The target was an acetyltransferase (GNAT) domain-containing protein from Bacillaceae.

Target sequence: MDEITVAQMTFEEISPIVPYVIKGRMRVRNTENTIWFGAKLGDEIVGVVSCVLRRSYVYYNSDFVRKEYRKKGIYARLFEERDKFVLTLNRDLIKAKCTPNSLNHYLKNGFVATAKGRSLTPVERRI

Starting minibinder sequence: QSPKERAAADPELRAYLEEFQEFVDQGPSIGEIVAFFKRVFTALKDPRRQQTILDALEEVLRQ

The two are predicted to dock like this:
């Protein structure tokens, strides 16, 4: 029985997913303040999320699960693992910009919309 | 300055970019592109250099 593992990873470790992310018309941004979390099936990276450490808040970014692995709870596990990491930090504010596909998950996890956007909805959550 | 121009300013990144441009012209599979990305990001550890080459590789794939 194949198991999905979810953990913090380096950019090198998640980098094999980048061609899939680009094919899904998303950008990937890696900076020295970016922390990555990946989901693996065996040696294969099937999903990622990230957070970017800014001076006064954390920015959630790069939410992506490969198409054939969606609707299996992988995104929720990645979201949870990132949340656990952020609880170890000294920031009390998380910001993100949500696609229509991700917005509901953010709202269910205590984020609130802060404005109306055309393609992306800015959201935030106080911890 | 475009992503390709930024990468070309660094000789090691320029070499990867030139190699990738020739590679993409051959019509590689997604698995072959993944293997190229694995090689590049195994070799490059500096996040700034990683982002510079990544932006250039993305530009090549989108053209």
């Amino acid at each position: 029985m194949d198991e999905i593992t979810v953990a913090q990873m380096t950019f090198e470790e998640i980098s094999p997913i980048v061609p899939y992310v680009i094919k899904g018309r998303m950008r990937v941004r890696n900076t020295e303040n970016t922390i990555w979390f990946g989901a693996k099936l065996g040696d294969e990276i099937v999903g990622v999320v990230s957070c970017v450490l800014r001076r006064s808040y954390v920015y959630y970014n790069s939410d992506f699960v490969r198409k054939e692995y969606r609707k299996k709870g992988i995104y929720a596990r990645l979201f949870e693992e990132r949340d656990k990491f952020v609880l170890t930090l000294n920031r009390d504010l998380i910001k993100a910009k949500c696609t229509p596909n991700s917005l509901n998950h953010y709202l269910k996890n205590g984020f609130v919309a802060t404005a109306k956007g055309r393609s992306l909805t800015p959201v935030e959550r106080r911890i | 300055q475009s992503p390709k121009e930024r990468a070309a300013a660094d000789p090691e990144l320029r070499a990867y970019l030139e190699e990738f441009q020739e590679f993409v012209d051959q019509g590689p599979s997604i698995g072959e592109i993944v293997a190229f990305f694995k090689r590049v990001f195994t070799a490059l550890k500096d996040p700034r250099r990683q982002q510079t080459i990544l932006d250039a590789l993305e530009e090549v794939l989108r053209q």

The structures and binding outcomes described here were all predicted computationally, and none was measured.

## Trial 1: V34F

V34F was predicted to weaken binding greatly and was discarded. In the parent, here the starting design, V34 on helix 3 rested against target residues P16, P19 and Y20. With phenylalanine in its place, the binder could not be positioned reliably. The ring was probably too large for a site so close to the target helix.

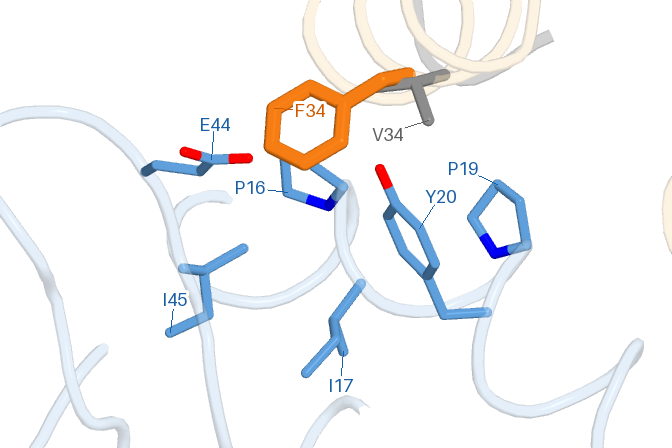
V34F near target P16, P19 and Y20, with the old side chain in gray, the new one in orange and target residues in blue. Each close-up shows one of several predicted models, with close polar atoms joined by dashes; a bond that most other predictions lack is treated as absent in the text.

## Trial 2: K38F

The K38F variant was expected to bind more weakly than the parent, which was retained. K38, one turn further along helix 3, had lain against target P16. The variant gave no dependable complex, so the cause remained uncertain, although a rigid ring may have fitted less readily than the flexible lysine chain.

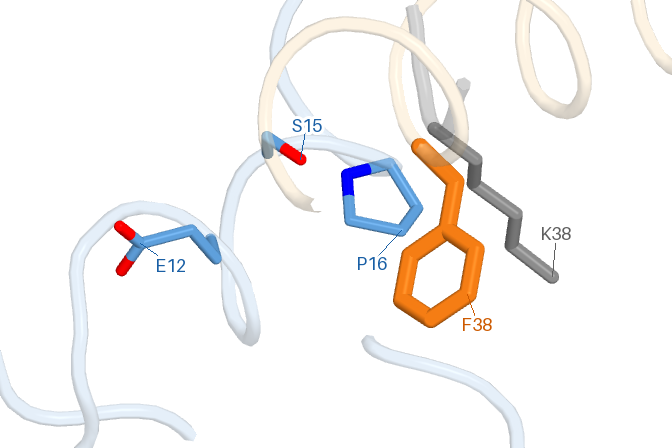
K38F with target E12, S15 and P16.

## Trial 3: E58K

The predicted effect of E58K on affinity was strongly detrimental, and the mutation was dropped. E58, on binder helix 4, had touched target I22 and formed a hydrogen bond to the backbone of target V28. Lysine cannot accept a hydrogen bond as glutamate does, but without a credible model of the complex, the decline could not be assigned to that bond or to the reversed charge.

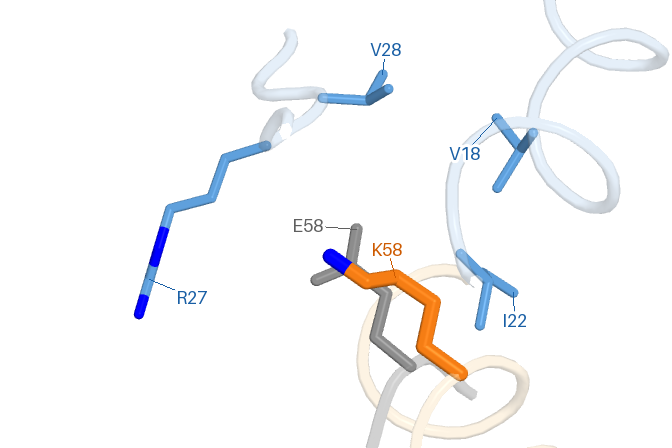
E58K with target V18, I22, R27 and V28.

## Trial 4: E58R

E58R had essentially no effect on predicted binding, and the parent was kept. Arginine preserved the contact with target I22, lost the bond to the V28 backbone and lay against target R27 despite their like charges. Binder L54 also gained contact with target V18. The added packing may have offset the costs, and positive charge alone seemed insufficient to explain the lysine result.

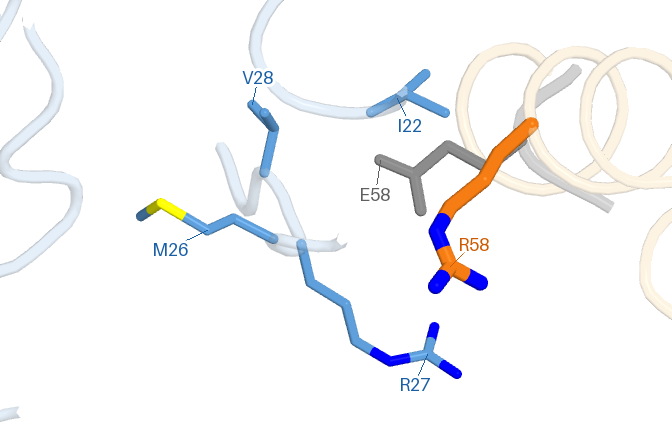
E58R with target I22, M26, R27 and V28.

## Trial 5: T42N

The T42N variant was expected to bind on par with the parent and was not adopted. T42, on helix 3, had packed against target E12 and hydrogen-bonded to it, whereas asparagine only grazed it. Elsewhere, binder Q51 gained packing against target N30 and lost its bond to the V28 backbone. The link between position 42 and E12 therefore appeared to contribute little.

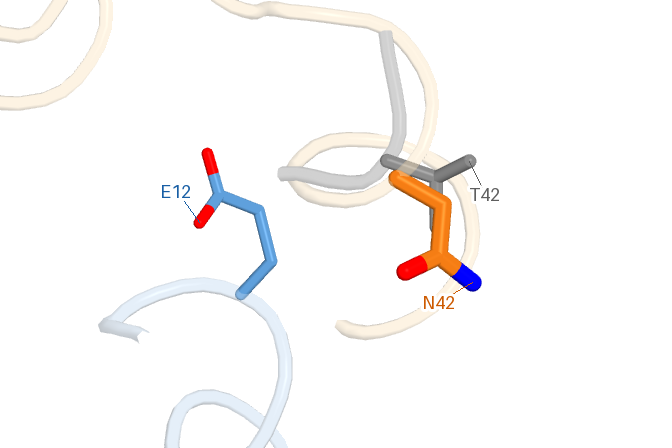
T42N beside target E12.

## Trial 6: F37D

The computed effect of F37D on affinity was detrimental, so phenylalanine was retained. From binder helix 3, F37 had covered a nonpolar patch formed by target V18, P19 and I22. No trustworthy binding arrangement emerged for the variant. A short, charged aspartate would presumably cover this patch poorly and be costly to remove from water.

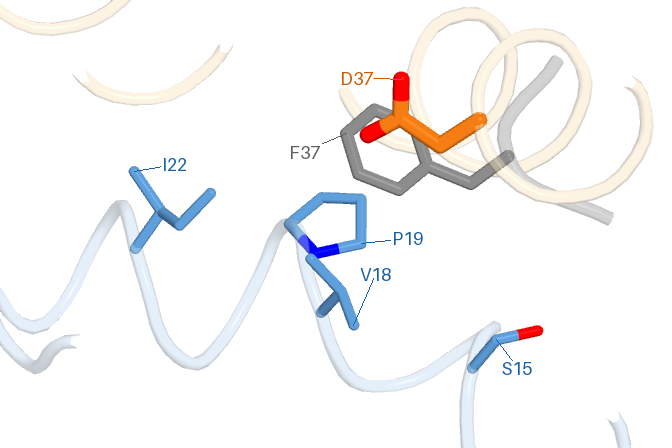
F37D with target S15, V18, P19 and I22.

## Trial 7: R62L

R62L improved predicted binding, and this variant became the parent. Near the end of binder helix 4, R62 had formed a hydrogen bond to the backbone of target M26. Leucine gave up that bond and settled against target I22. Extending the hydrophobic cover over I22 was apparently worth more than a polar bond made by a long, mobile side chain.

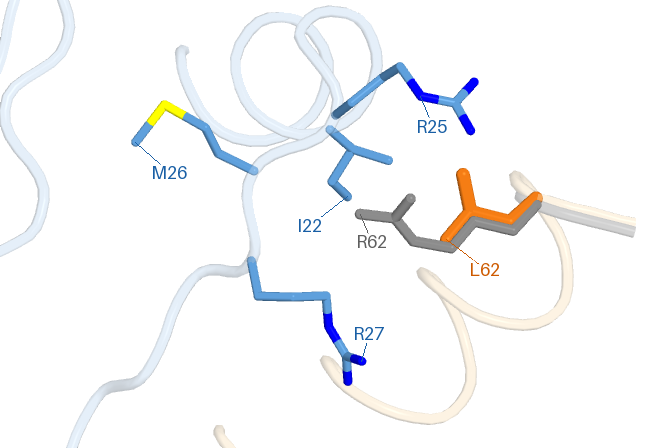
R62L with target I22, R25, M26 and R27.

## Trial 8: E58A

The E58A variant was expected to bind much more strongly than the parent, and the mutation was carried forward with R62L. In that parent, E58 had touched target I22 and R27, forming a salt bridge with R27 and a hydrogen bond to the V28 backbone. Alanine kept only the I22 contact. Meanwhile, binder L54 reached target V18 and binder L62 reached target R25, although binder I30 lost contact with target P19.

A small side chain may have let helix 4 sit more snugly while removing a charge from beside the nonpolar I22. Alanine also favors helix formation. The polar bonds of glutamate apparently had not repaid the cost of accommodating it.

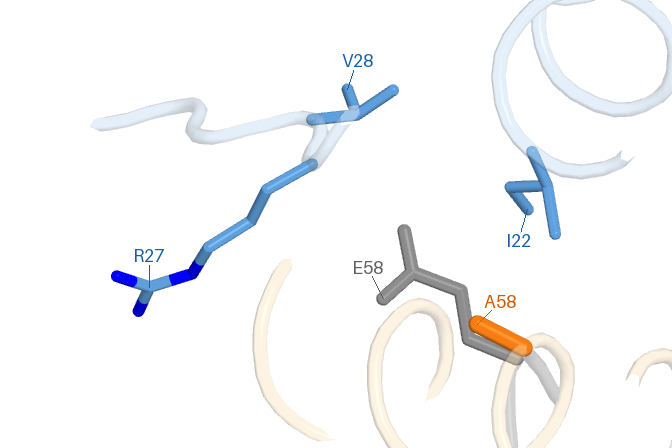
E58A with target I22, R27 and V28.

## Trial 9: L61E

The modelled effect of L61E on affinity was severely detrimental, and the parent stood. L61, on helix 4, had nestled against target P19, I22 and K23, whereas glutamate made no consistent contact. The losses spread along the helix, as binder L54 parted from target F11 and V18, and binder L62 from target I22. This suggested that the leucine anchored its neighbors on a hydrophobic surface poorly suited to a carboxylate.

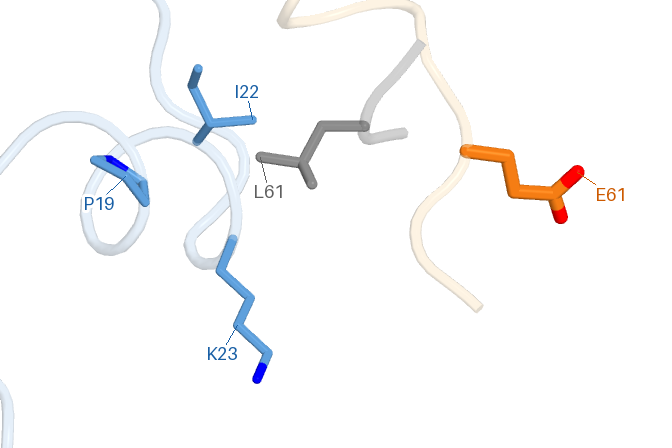
L61E with target P19, I22 and K23.

## Trial 10: Q50L

Q50L was predicted to weaken binding and was not kept. Q50, on binder helix 4, had leaned on target F11 and hydrogen-bonded to target N30, while leucine held no lasting contact. Binder K38 and T42 also disengaged from target P16 and E12, respectively. New packing of binder F41 on target V18 and a salt bridge from binder D55 to target R27 did not compensate. The polar tip of glutamine probably helped to locate the helix against the target loop.

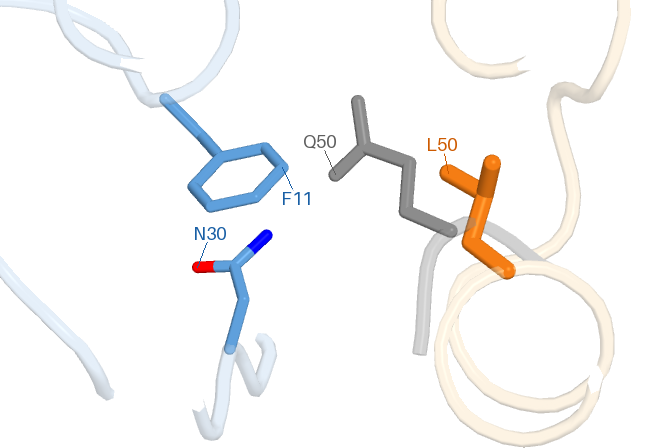
Q50L with target F11 and N30.

## Trial 11: L54F

The L54F variant was expected to bind far more weakly than the parent and was rejected. In the middle of helix 4, L54 had fitted among target F11, V18 and V28. The variant's placement was too uncertain to interpret. Since both side chains are hydrophobic, the likely difficulty was the larger, flatter shape of phenylalanine.

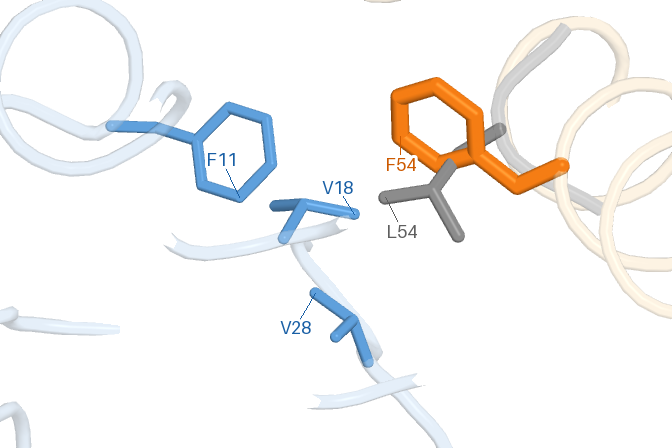
L54F with target F11, V18 and V28.

## Trial 12: Q51F

For Q51F, the predicted effect on affinity was highly detrimental, leaving the parent unchanged. Q51, on helix 4, had hydrogen-bonded to the backbone of the target loop at V28 and N30. A phenyl ring cannot make such bonds and might have left those backbone groups without partners, although no well-defined complex was obtained to support this explanation.

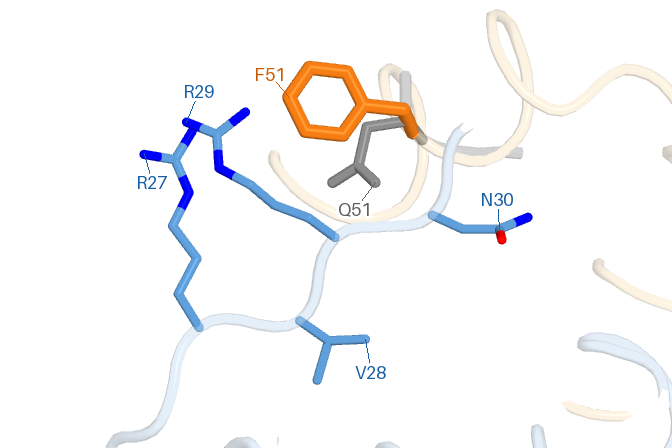
Q51F with target R27, V28, R29 and N30.

## Trial 13: P47T

P47T strengthened predicted binding and joined R62L and E58A in the parent. At the start of binder helix 4, proline had touched target T31 and E32, whereas threonine touched only T31 in this model. The contacts did not explain the gain. Release from the rigid proline ring may have allowed a small adjustment of the backbone.

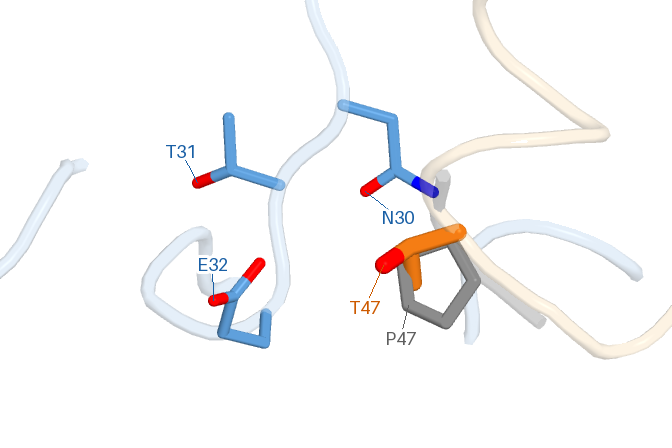
P47T with target N30, T31 and E32.

## Trial 14: A58I

The A58I variant was expected to show much weaker binding than the parent, so alanine stayed. Isoleucine kept the contact with target I22 and added target V18. However, binder F37, L61 and L62 lost their respective contacts with target I22, P19 and R25. The branched side chain seemed to act as a wedge under helix 4, gaining local packing at its neighbors' expense.

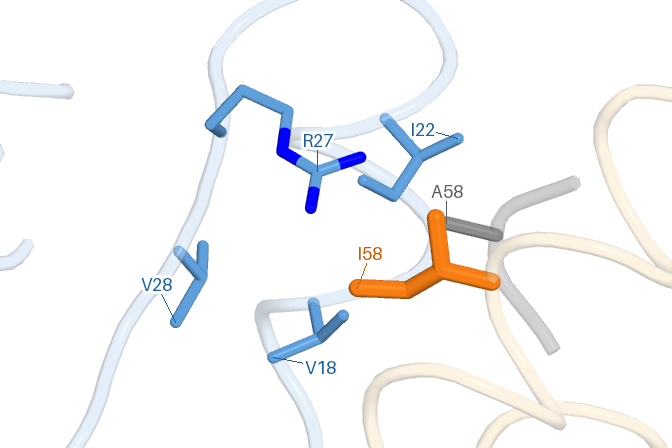
A58I with target V18, I22, R27 and V28.

## Trial 15: V34G

The computed effect of V34G on affinity was beneficial, and the mutation was carried forward. Valine had pressed against target P16, P19 and Y20, while glycine only brushed the prolines. Other residues of binder helix 3 gained contacts: I30 with target P19, F37 with S15 and F41 with E12. On binder helix 4, Q50 and L54 lost target F11, and L54 also lost V18.

Glycine usually destabilizes a helix, but removing the side chain may have let helix 3 lie closer to the target. That reading also fitted the large predicted loss with phenylalanine here.

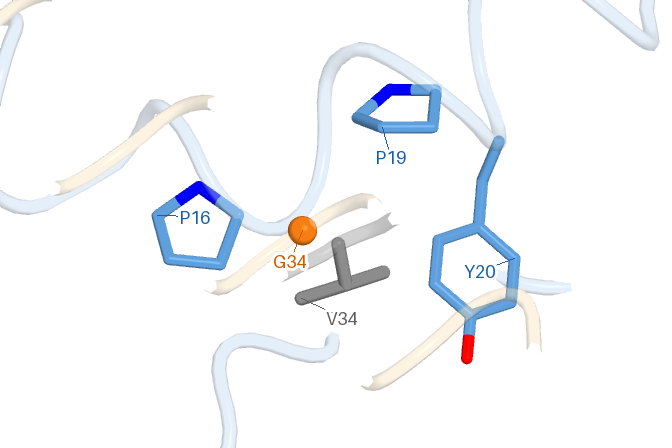
V34G with target P16, P19 and Y20.

## Trial 16: Q51R

Q51R left predicted binding about the same and was not adopted. Like glutamine, arginine reached from helix 4 to lie against target R29 and bond to the N30 backbone. It lost the bond to the V28 backbone and brought a like charge near R29, while binder T47 gained a hydrogen bond to target E32. These changes may have balanced, with arginine preserving a hold on the loop backbone that phenylalanine could not offer.

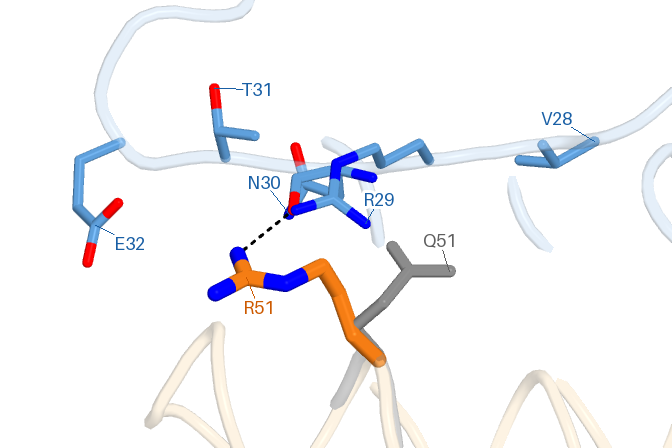
Q51R with target V28, R29, N30, T31 and E32.

## The resulting design and the target's preferences

The best design combined V34G, P47T, E58A and R62L. It was predicted to bind far more strongly than the starting design, and its interface was modelled with confidence.

Final sequence: QSPKERAAADPELRAYLEEFQEFVDQGPSIGEIGAFFKRVFTALKDTRRQQTILDALAEVLLQ

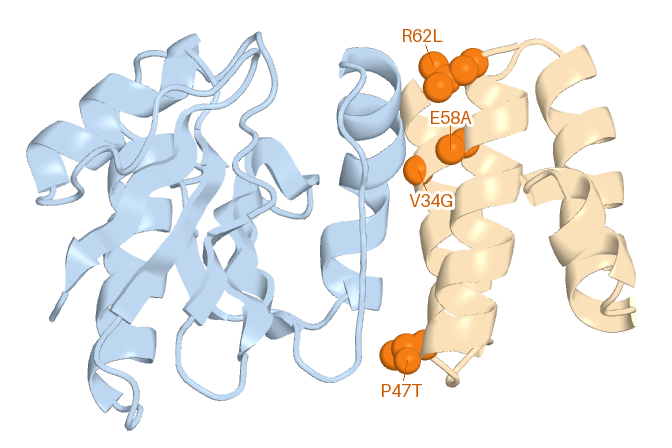
The whole final complex, with the target in pale blue, the binder in pale orange and the side chains that differ from the start as orange spheres.

The predictions favored a close hydrophobic fit over target V18, P19, I22 and V28. Binder F37, L54, L61 and L62 carried this fit, with I30, I33 and F41 adding contacts that were not tested by mutation. Among these larger residues, the best results came from very small ones, glycine at 34 and alanine at 58. Facing the target loop, the predictions favored hydrogen-bonding side chains, with glutamine at binder position 50 and glutamine or arginine at 51. Threonine was preferred to proline at 47, while position 42 accepted threonine or asparagine.

The changes to avoid in the binder were negative charge at 37 or 61, leucine at 50, isoleucine or lysine at 58, and phenylalanine at 34, 38, 51 or 54. Overall, the models favored nonpolar side chains sized to let both binder helices lie close to the target, with polar groups placed where they could bond to its loop.